The target is the nucleotide modification associated domain-containing protein.

Target sequence: MTKIQKHLDICEQLTLMYINKNADYGDSFGDTFNKLGMISAVTRITDKTNRLQSLCVNQQKVKDESIKDTLMDLANYAIMTLIELDSVEE

Starting binder sequence: NSAASGTPGGRRRRAALDAELHRILREIERRIKSASIADAEEFIAISREVLELAGDNEELRTAANILLRRASRKLEELREAARQ

Structure prediction before any mutation:
């Protein structure tokens, strides 16, 4: 599988994750963004960055799946932020 | 004259169906990485059935279409491997 195909595959997984979280929790990200703006998005992104740093420091407890899950959450927060910014743009 | 989908009972039934369809698609997503040829064929059929039952639910239709494509690719990969 080429890197282009792997990139597309990851994007599909991000979409499924987003749909599954919305089914479980509703659009809590969008609701919070509407009330607080960019600071709410930055807070969630910072949380995931801090988790990645923690996972790097705790080598014996790190699993590849934990790093991948954190990166997937981070990527989706970035995409969801772009979606909210596009909604407020005329 | 609209004894339509807007009734309280109809809305609860629609919501319960949607939740069940989401659970079915999550099960497919969980199993697809280790699927056999028979599993992949089943997942294709189920994903198509979910797509038909989803109605106007964009999230369900999007998830079902993604899983249909992923199951189809898995099947092709497994068939190619079996030829070698």

All structures and binding effects below are computed, not measured, and may be mistaken.

## Mutant 1: H22D and I66Y

In the binder, H22 on helix 1 rests against target A23, and I66 on helix 3 lies across target E12, T15 and L16. Replacing both has a strongly negative predicted effect. No reliable bound arrangement emerges, so the new contacts are unknown. Tyrosine may be too bulky at 66, but the added charge at 22 could also contribute.

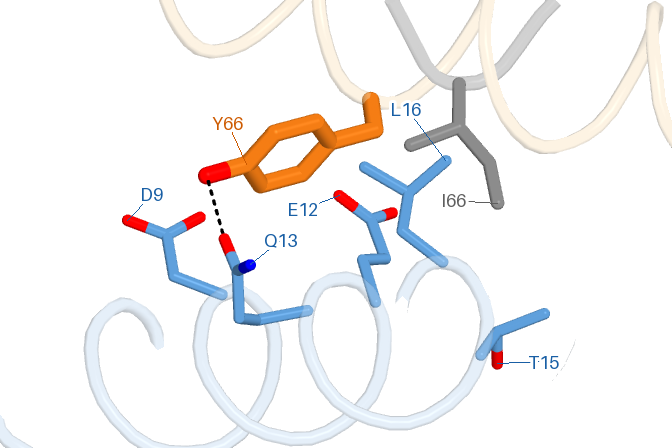
I66Y near target D9, E12, Q13, T15 and L16, with the old side chain gray, the new one orange and target residues blue. Dashes in these pictures mark polar contacts in a single prediction; the description keeps to bonds found in a majority of the models.

## Mutant 2: E59Q and R83A

Both changes fall in binder helix 3, where E59 grazes target I19 and N22 and R83 makes no lasting contact. Predicted binding is essentially unchanged, and the starting design remains the parent sequence. Q59 brushes the same residues and target A23, while A83 stays clear. Removing these charges appears to offer little.

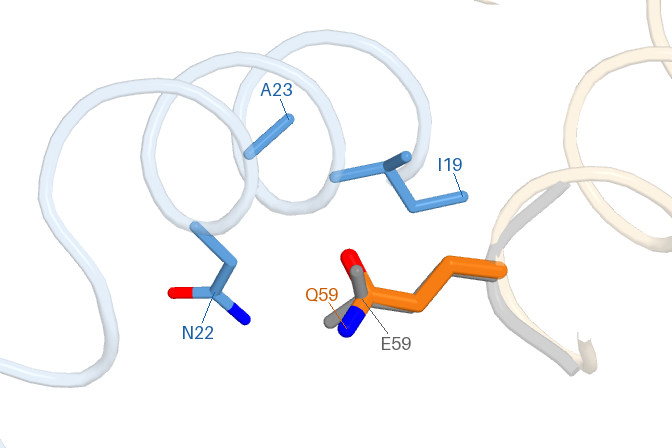
E59Q with target I19, N22 and A23.

## Mutant 3: E59M and T62V

Binder E59 is at the fringe of target I19 and N22, and T62, a helical turn away, sits against I19. The calculation favors this mutant, which becomes the parent sequence. M59 makes fuller contact with I19, and V62 keeps the threonine's contact while trading a hydroxyl for a methyl. A less polar surround probably suits the target's isoleucine, although neither change is tested alone.

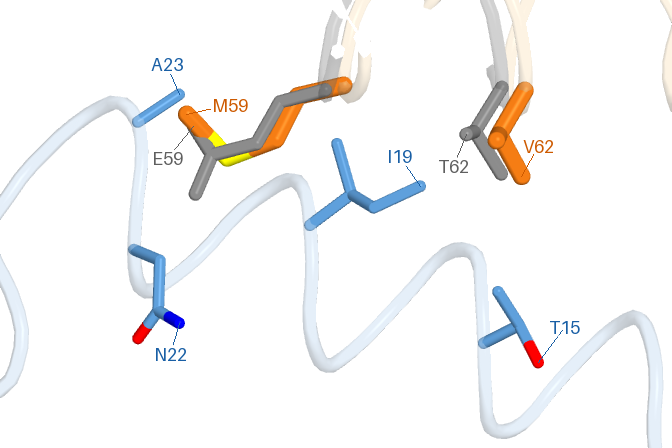
E59M and T62V with target T15, I19, N22 and A23.

## Mutant 4: I66Y and R70Q

Binder I66 covers target E12, T15 and L16. R70 forms salt bridges with target D9 and E12 and a hydrogen bond to the D9 backbone. The mutant is a much poorer predicted binder, and its placement on the target is uncertain. Tyrosine at 66 is shared with mutant 1, which suggests crowding, though the lost charge may also matter.

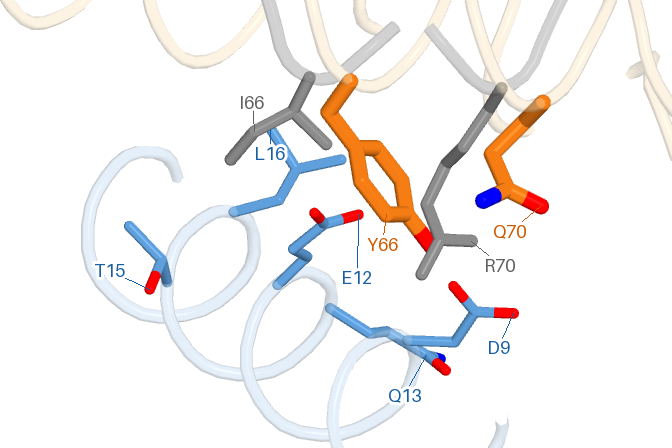
I66Y and R70Q with target D9, E12, Q13, T15 and L16.

## Mutant 5: E29L and V62F

On binder helix 1, E29 lies against target L16 and hydrogen-bonds to target N20. On helix 3, V62 contacts target I19. The calculation strongly disfavors the pair and yields no trustworthy complex. Leucine cannot supply the side-chain hydrogen bond, and phenylalanine may not fit where valine does.

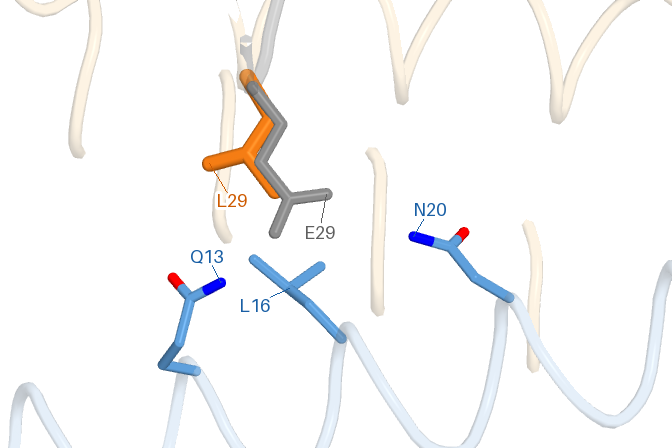
E29L with target Q13, L16 and N20.

## Mutant 6: L67I and R73Y

Binder L67 rests on target L16, and R73, farther along helix 3, pairs with target D9. With these changes the modelled interaction gets weaker. I67 only skims L16, Y73 meets target M1 in place of the salt bridge, and binder E29 loses its hydrogen bond to target N20. Branching nearer the backbone may shorten the reach of residue 67, and tyrosine cannot replace arginine's charge.

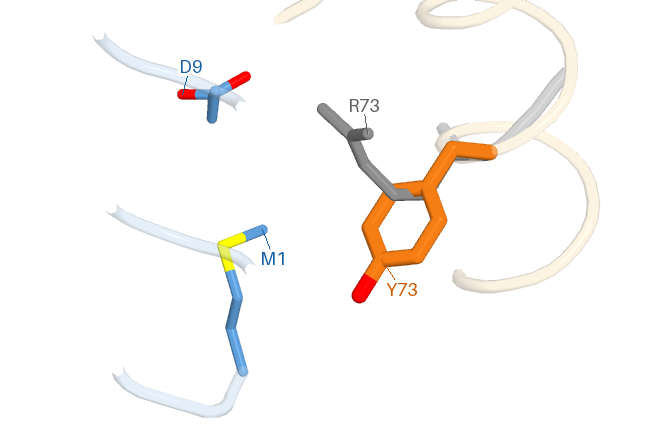
R73Y with target M1 and D9.

## Mutant 7: I66F and R69F

These changes replace binder I66, which spans target E12, T15 and L16, and R69, which forms a salt bridge with E12. The predicted effect is large and negative, with no dependable binding geometry. Phenylalanine at 66 fares like tyrosine, pointing to ring bulk more than the hydroxyl, but the loss of R69 is a competing explanation.

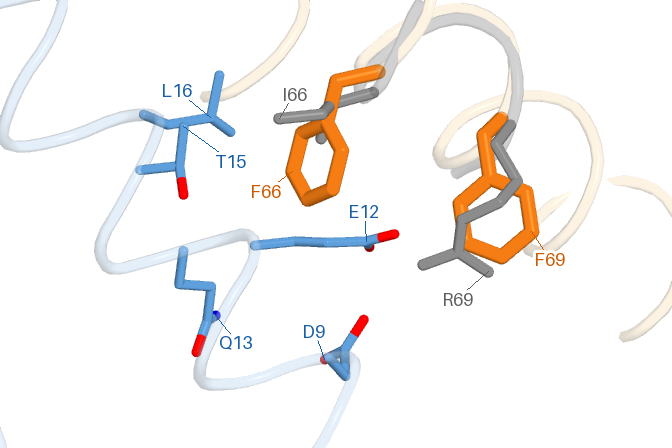
I66F and R69F, overlaid on the earlier design's pose, with target D9, E12, Q13, T15 and L16.

## Mutant 8: R26Y and V62W

R26 on binder helix 1 lies along target N20 and pairs with target D24, while binder V62 meets target I19. The modelled interaction becomes far weaker. Y26 and W62 make only glancing contact with N20 and I19, respectively. Binder R70 gains packing against target E12, but the hydrogen bond from binder E29 to N20 and the salt bridge from binder R73 to target D9 disappear. Such scattered losses suggest that the rings shift the binder.

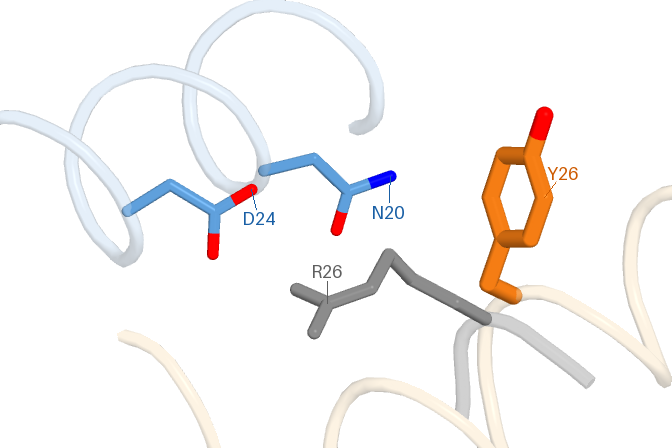
R26Y with target N20 and D24.

## Mutant 9: R26Q and L67M

In the parent sequence, R26 contacts target N20 and D24, and L67 contacts target L16. This mutant is a poorer predicted binder. Q26 stays against N20 without the D24 salt bridge, and M67 hardly reaches L16. Binder E29 also leaves L16, and binder R70 loses its pairing with target E12. Looser coverage of L16 is a plausible cause.

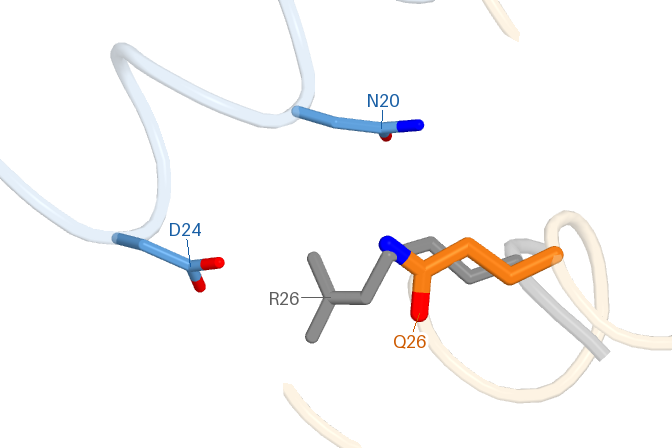
R26Q with target N20 and D24.

## Mutant 10: N1M and A3S

N1 and A3 belong to the binder's N-terminal loop, and neither touches the target consistently. The calculation shows no real preference between mutant and parent sequence, so the changes are not kept. The new residues also stay off the target, which probably explains the indifference.

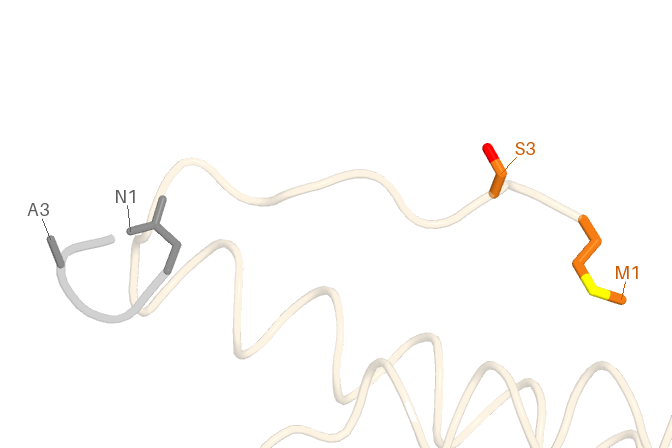
N1M and A3S, with the old binder overlaid on the new pose and no target residue near enough to draw.

## Mutant 11: H22W and E29I

Both positions are on binder helix 1, with H22 against target A23 and E29 touching target L16 and hydrogen-bonding to N20. The predicted effect is negative. W22 reaches target I19 as well as A23, but I29 loses the hydrogen bond and most of the L16 contact, and binder R26 no longer lies against N20. The extra nonpolar contact apparently fails to offset these losses.

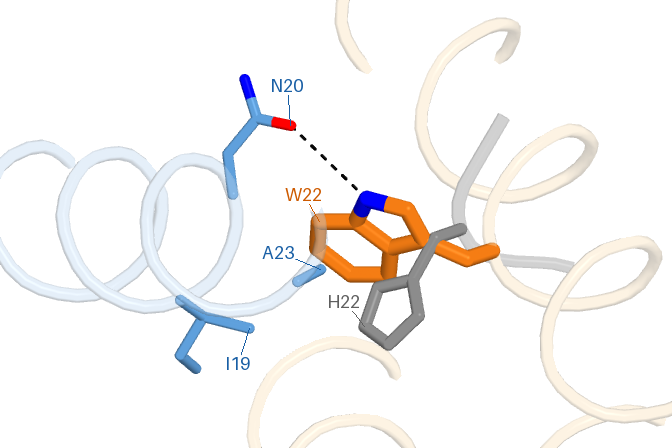
H22W with target I19, N20 and A23.

## Mutant 12: A63R and R73W

On binder helix 3, the methyl of A63 meets target I19, and R73 pairs with target D9. This combination is heavily disfavored by the calculation. R63 contacts I19 and hydrogen-bonds to target N20, while binder E29 loses its own bond to N20. W73 finds no stable partner, and the salt bridge from binder R70 to target E12 goes. Arginine may intrude at 63 while tryptophan weakens the charge pairing.

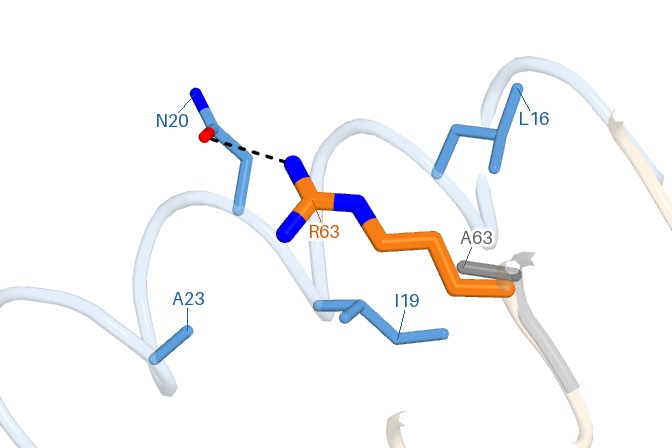
A63R with target L16, I19, N20 and A23.

## Mutant 13: E29R and A63S

Binder E29 engages target L16 and N20, and binder A63 abuts target I19. The modelled interaction weakens. R29 keeps the L16 contact but not the hydrogen bond to N20, and S63 only brushes L16 and I19. Arginine may have the wrong geometry for that bond, and a hydroxyl may suit these nonpolar neighbors poorly.

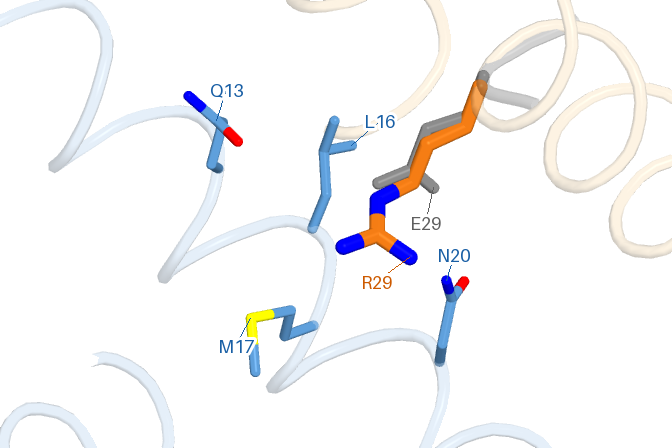
E29R with target Q13, L16, M17 and N20.

## Mutant 14: R26D and R70W

Binder R26 contacts target N20 and pairs with D24, while binder R70 bonds to target D9 and E12. Predicted binding stays about level, and the parent sequence is retained. D26 hydrogen-bonds to N20 as binder E29 ceases to do so. W70 hydrogen-bonds to E12 and lies across target E12, Q13 and L16. These contacts may compensate for the lost salt bridges, so neither arginine appears indispensable.

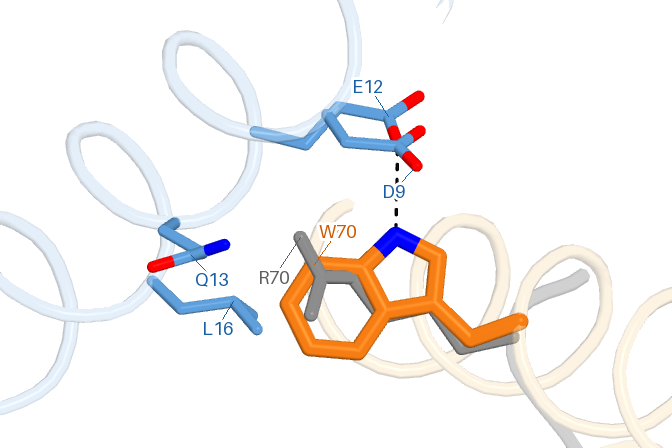
R70W with target D9, E12, Q13 and L16.

## Mutant 15: L25N and E29Q

On binder helix 1, L25 has no persistent target contact, whereas E29 touches target L16 and hydrogen-bonds to N20. The predicted effect is positive, and this mutant becomes the parent sequence. N25 remains off the target, Q29 preserves both interactions, and binder M59 gains contact with target Y18. Glutamine has glutamate's reach without its charge, which may be easier to accommodate beside L16. An indirect contribution from N25 cannot be excluded.

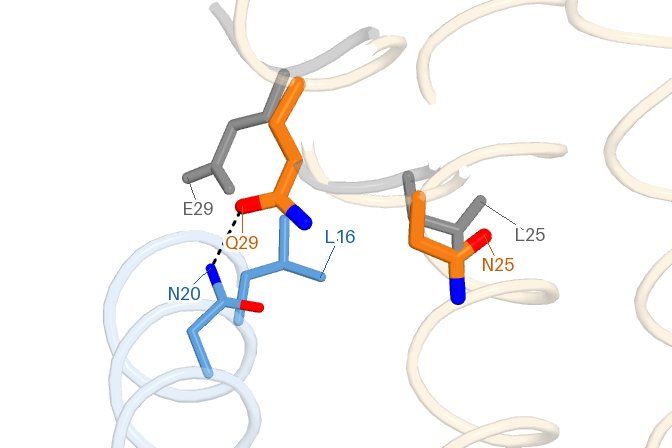
E29Q and L25N with target L16 and N20.

## Mutant 16: A63W and R69T

Binder A63 sits against target I19, and binder R69 forms a salt bridge with target E12. The result is a far poorer predicted binder. W63 still meets I19, but T69 scarcely reaches E12. Binder R26 loses its packing against target N20, and binder M59 leaves target Y18 and N22. The indole may wedge the surfaces apart, compounding the lost charge pair.

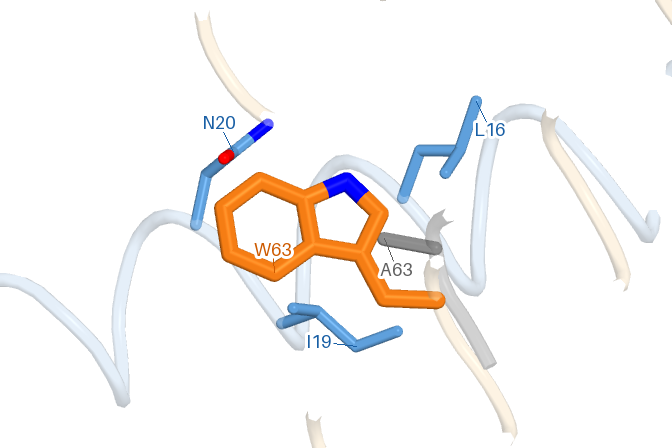
A63W with target L16, I19 and N20.

## Mutant 17: I37M and R70W

I37, on binder helix 2, makes no regular target contact, while binder R70 pairs with target D9 and E12. The predicted effect is roughly neutral, and neither change is carried forward. M37 stays off the target, and W70 again hydrogen-bonds to E12 and covers E12, Q13 and L16. Binder M59, L67 and R73 lose their contacts with target Y18, L16 and E12, respectively. The gains and losses seem to balance.

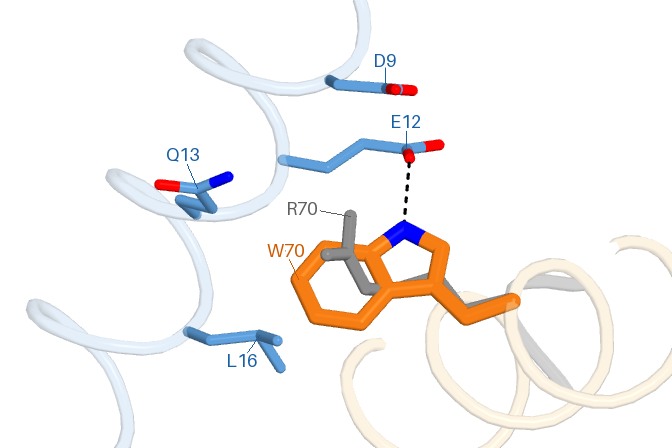
R70W beside target D9, E12, Q13 and L16.

## Mutant 18: R26L and Q29N

Binder R26 lies along target N20, hydrogen-bonds to its backbone and pairs with target D24. Binder Q29 contacts target L16 and hydrogen-bonds to N20. The modelled interaction gets much weaker. L26 keeps only the packing against N20, N29 just grazes L16, and binder M59 leaves target Y18. Asparagine is one methylene shorter than glutamine and probably falls short of N20, while leucine offers no polar substitute.

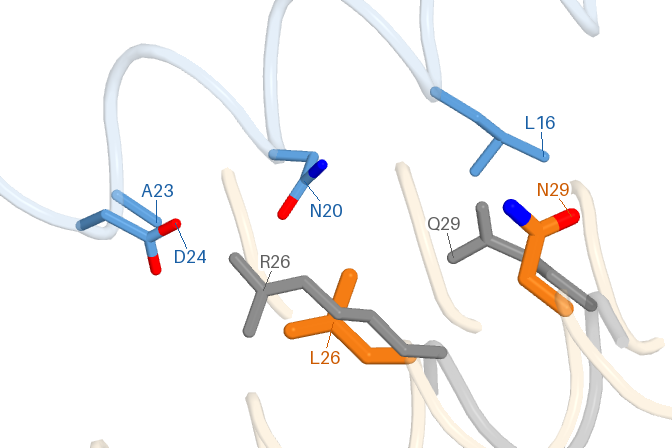
R26L and Q29N with target L16, N20, A23 and D24.

## Mutant 19: V62Y and L67N

Binder V62 and L67 rest against target I19 and L16, respectively. The calculation disfavors these changes by a wide margin. Y62 touches target T15 as well as I19, but N67 makes little contact with L16. Binder M59 loses target Y18, and binder R70 loses its salt bridge with target E12. The ring may displace helix 3, and a short polar residue is probably poor cover for L16.

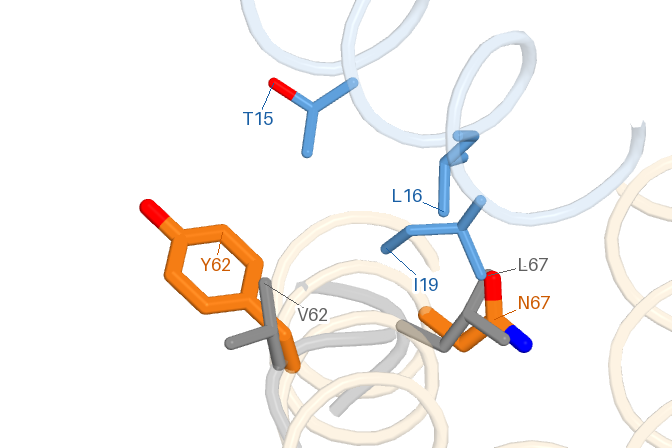
V62Y and L67N with target T15, L16 and I19.

## Final sequence and target preferences

The best design is mutant 15, which carries L25N, E29Q, E59M and T62V. It is a much better predicted binder than the starting design, and its interface is modelled with confidence.

Final binder sequence: NSAASGTPGGRRRRAALDAELHRINREIQRRIKSASIADAEEFIAISREVLELAGDNEMLRVAANILLRRASRKLEELREAARQ

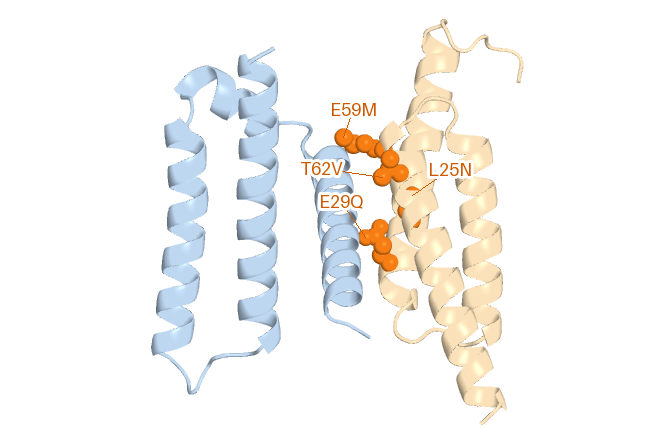
The final complex, with the target pale blue, the binder pale orange and side chains that differ from the start as orange spheres.

The predictions favor closely fitting nonpolar side chains over target L16 and I19. On binder helix 3, M59 covers target Y18, I19 and N22, V62 and A63 meet I19, I66 spans E12, T15 and L16, and L67 rests on L16. Every mutant with an aromatic residue at 62 or 66, or a large residue at 63, is strongly disfavored, and every replacement of L67 loosens its L16 contact. Because all changes come in pairs, these individual preferences are inferences.

On binder helix 1, the predictions favor a side chain at 29 that can both touch target L16 and hydrogen-bond to N20, with glutamine in the best design. Mutants with leucine, isoleucine, arginine or asparagine there all fare worse. Binder H22 meets target A23, and R26 engages N20 and D24, although aspartate at 26 is tolerated alongside W70.

Facing the acidic target residues D9 and E12, the predictions favor keeping binder R69, R70 and R73. Tryptophan is a roughly even exchange at 70, whereas all mutants that replace R69 or R73 are disfavored. Overall, the calculation favors modest changes that preserve the close fit and the hydrogen bond to target N20, and disfavors added bulk at the center of the interface.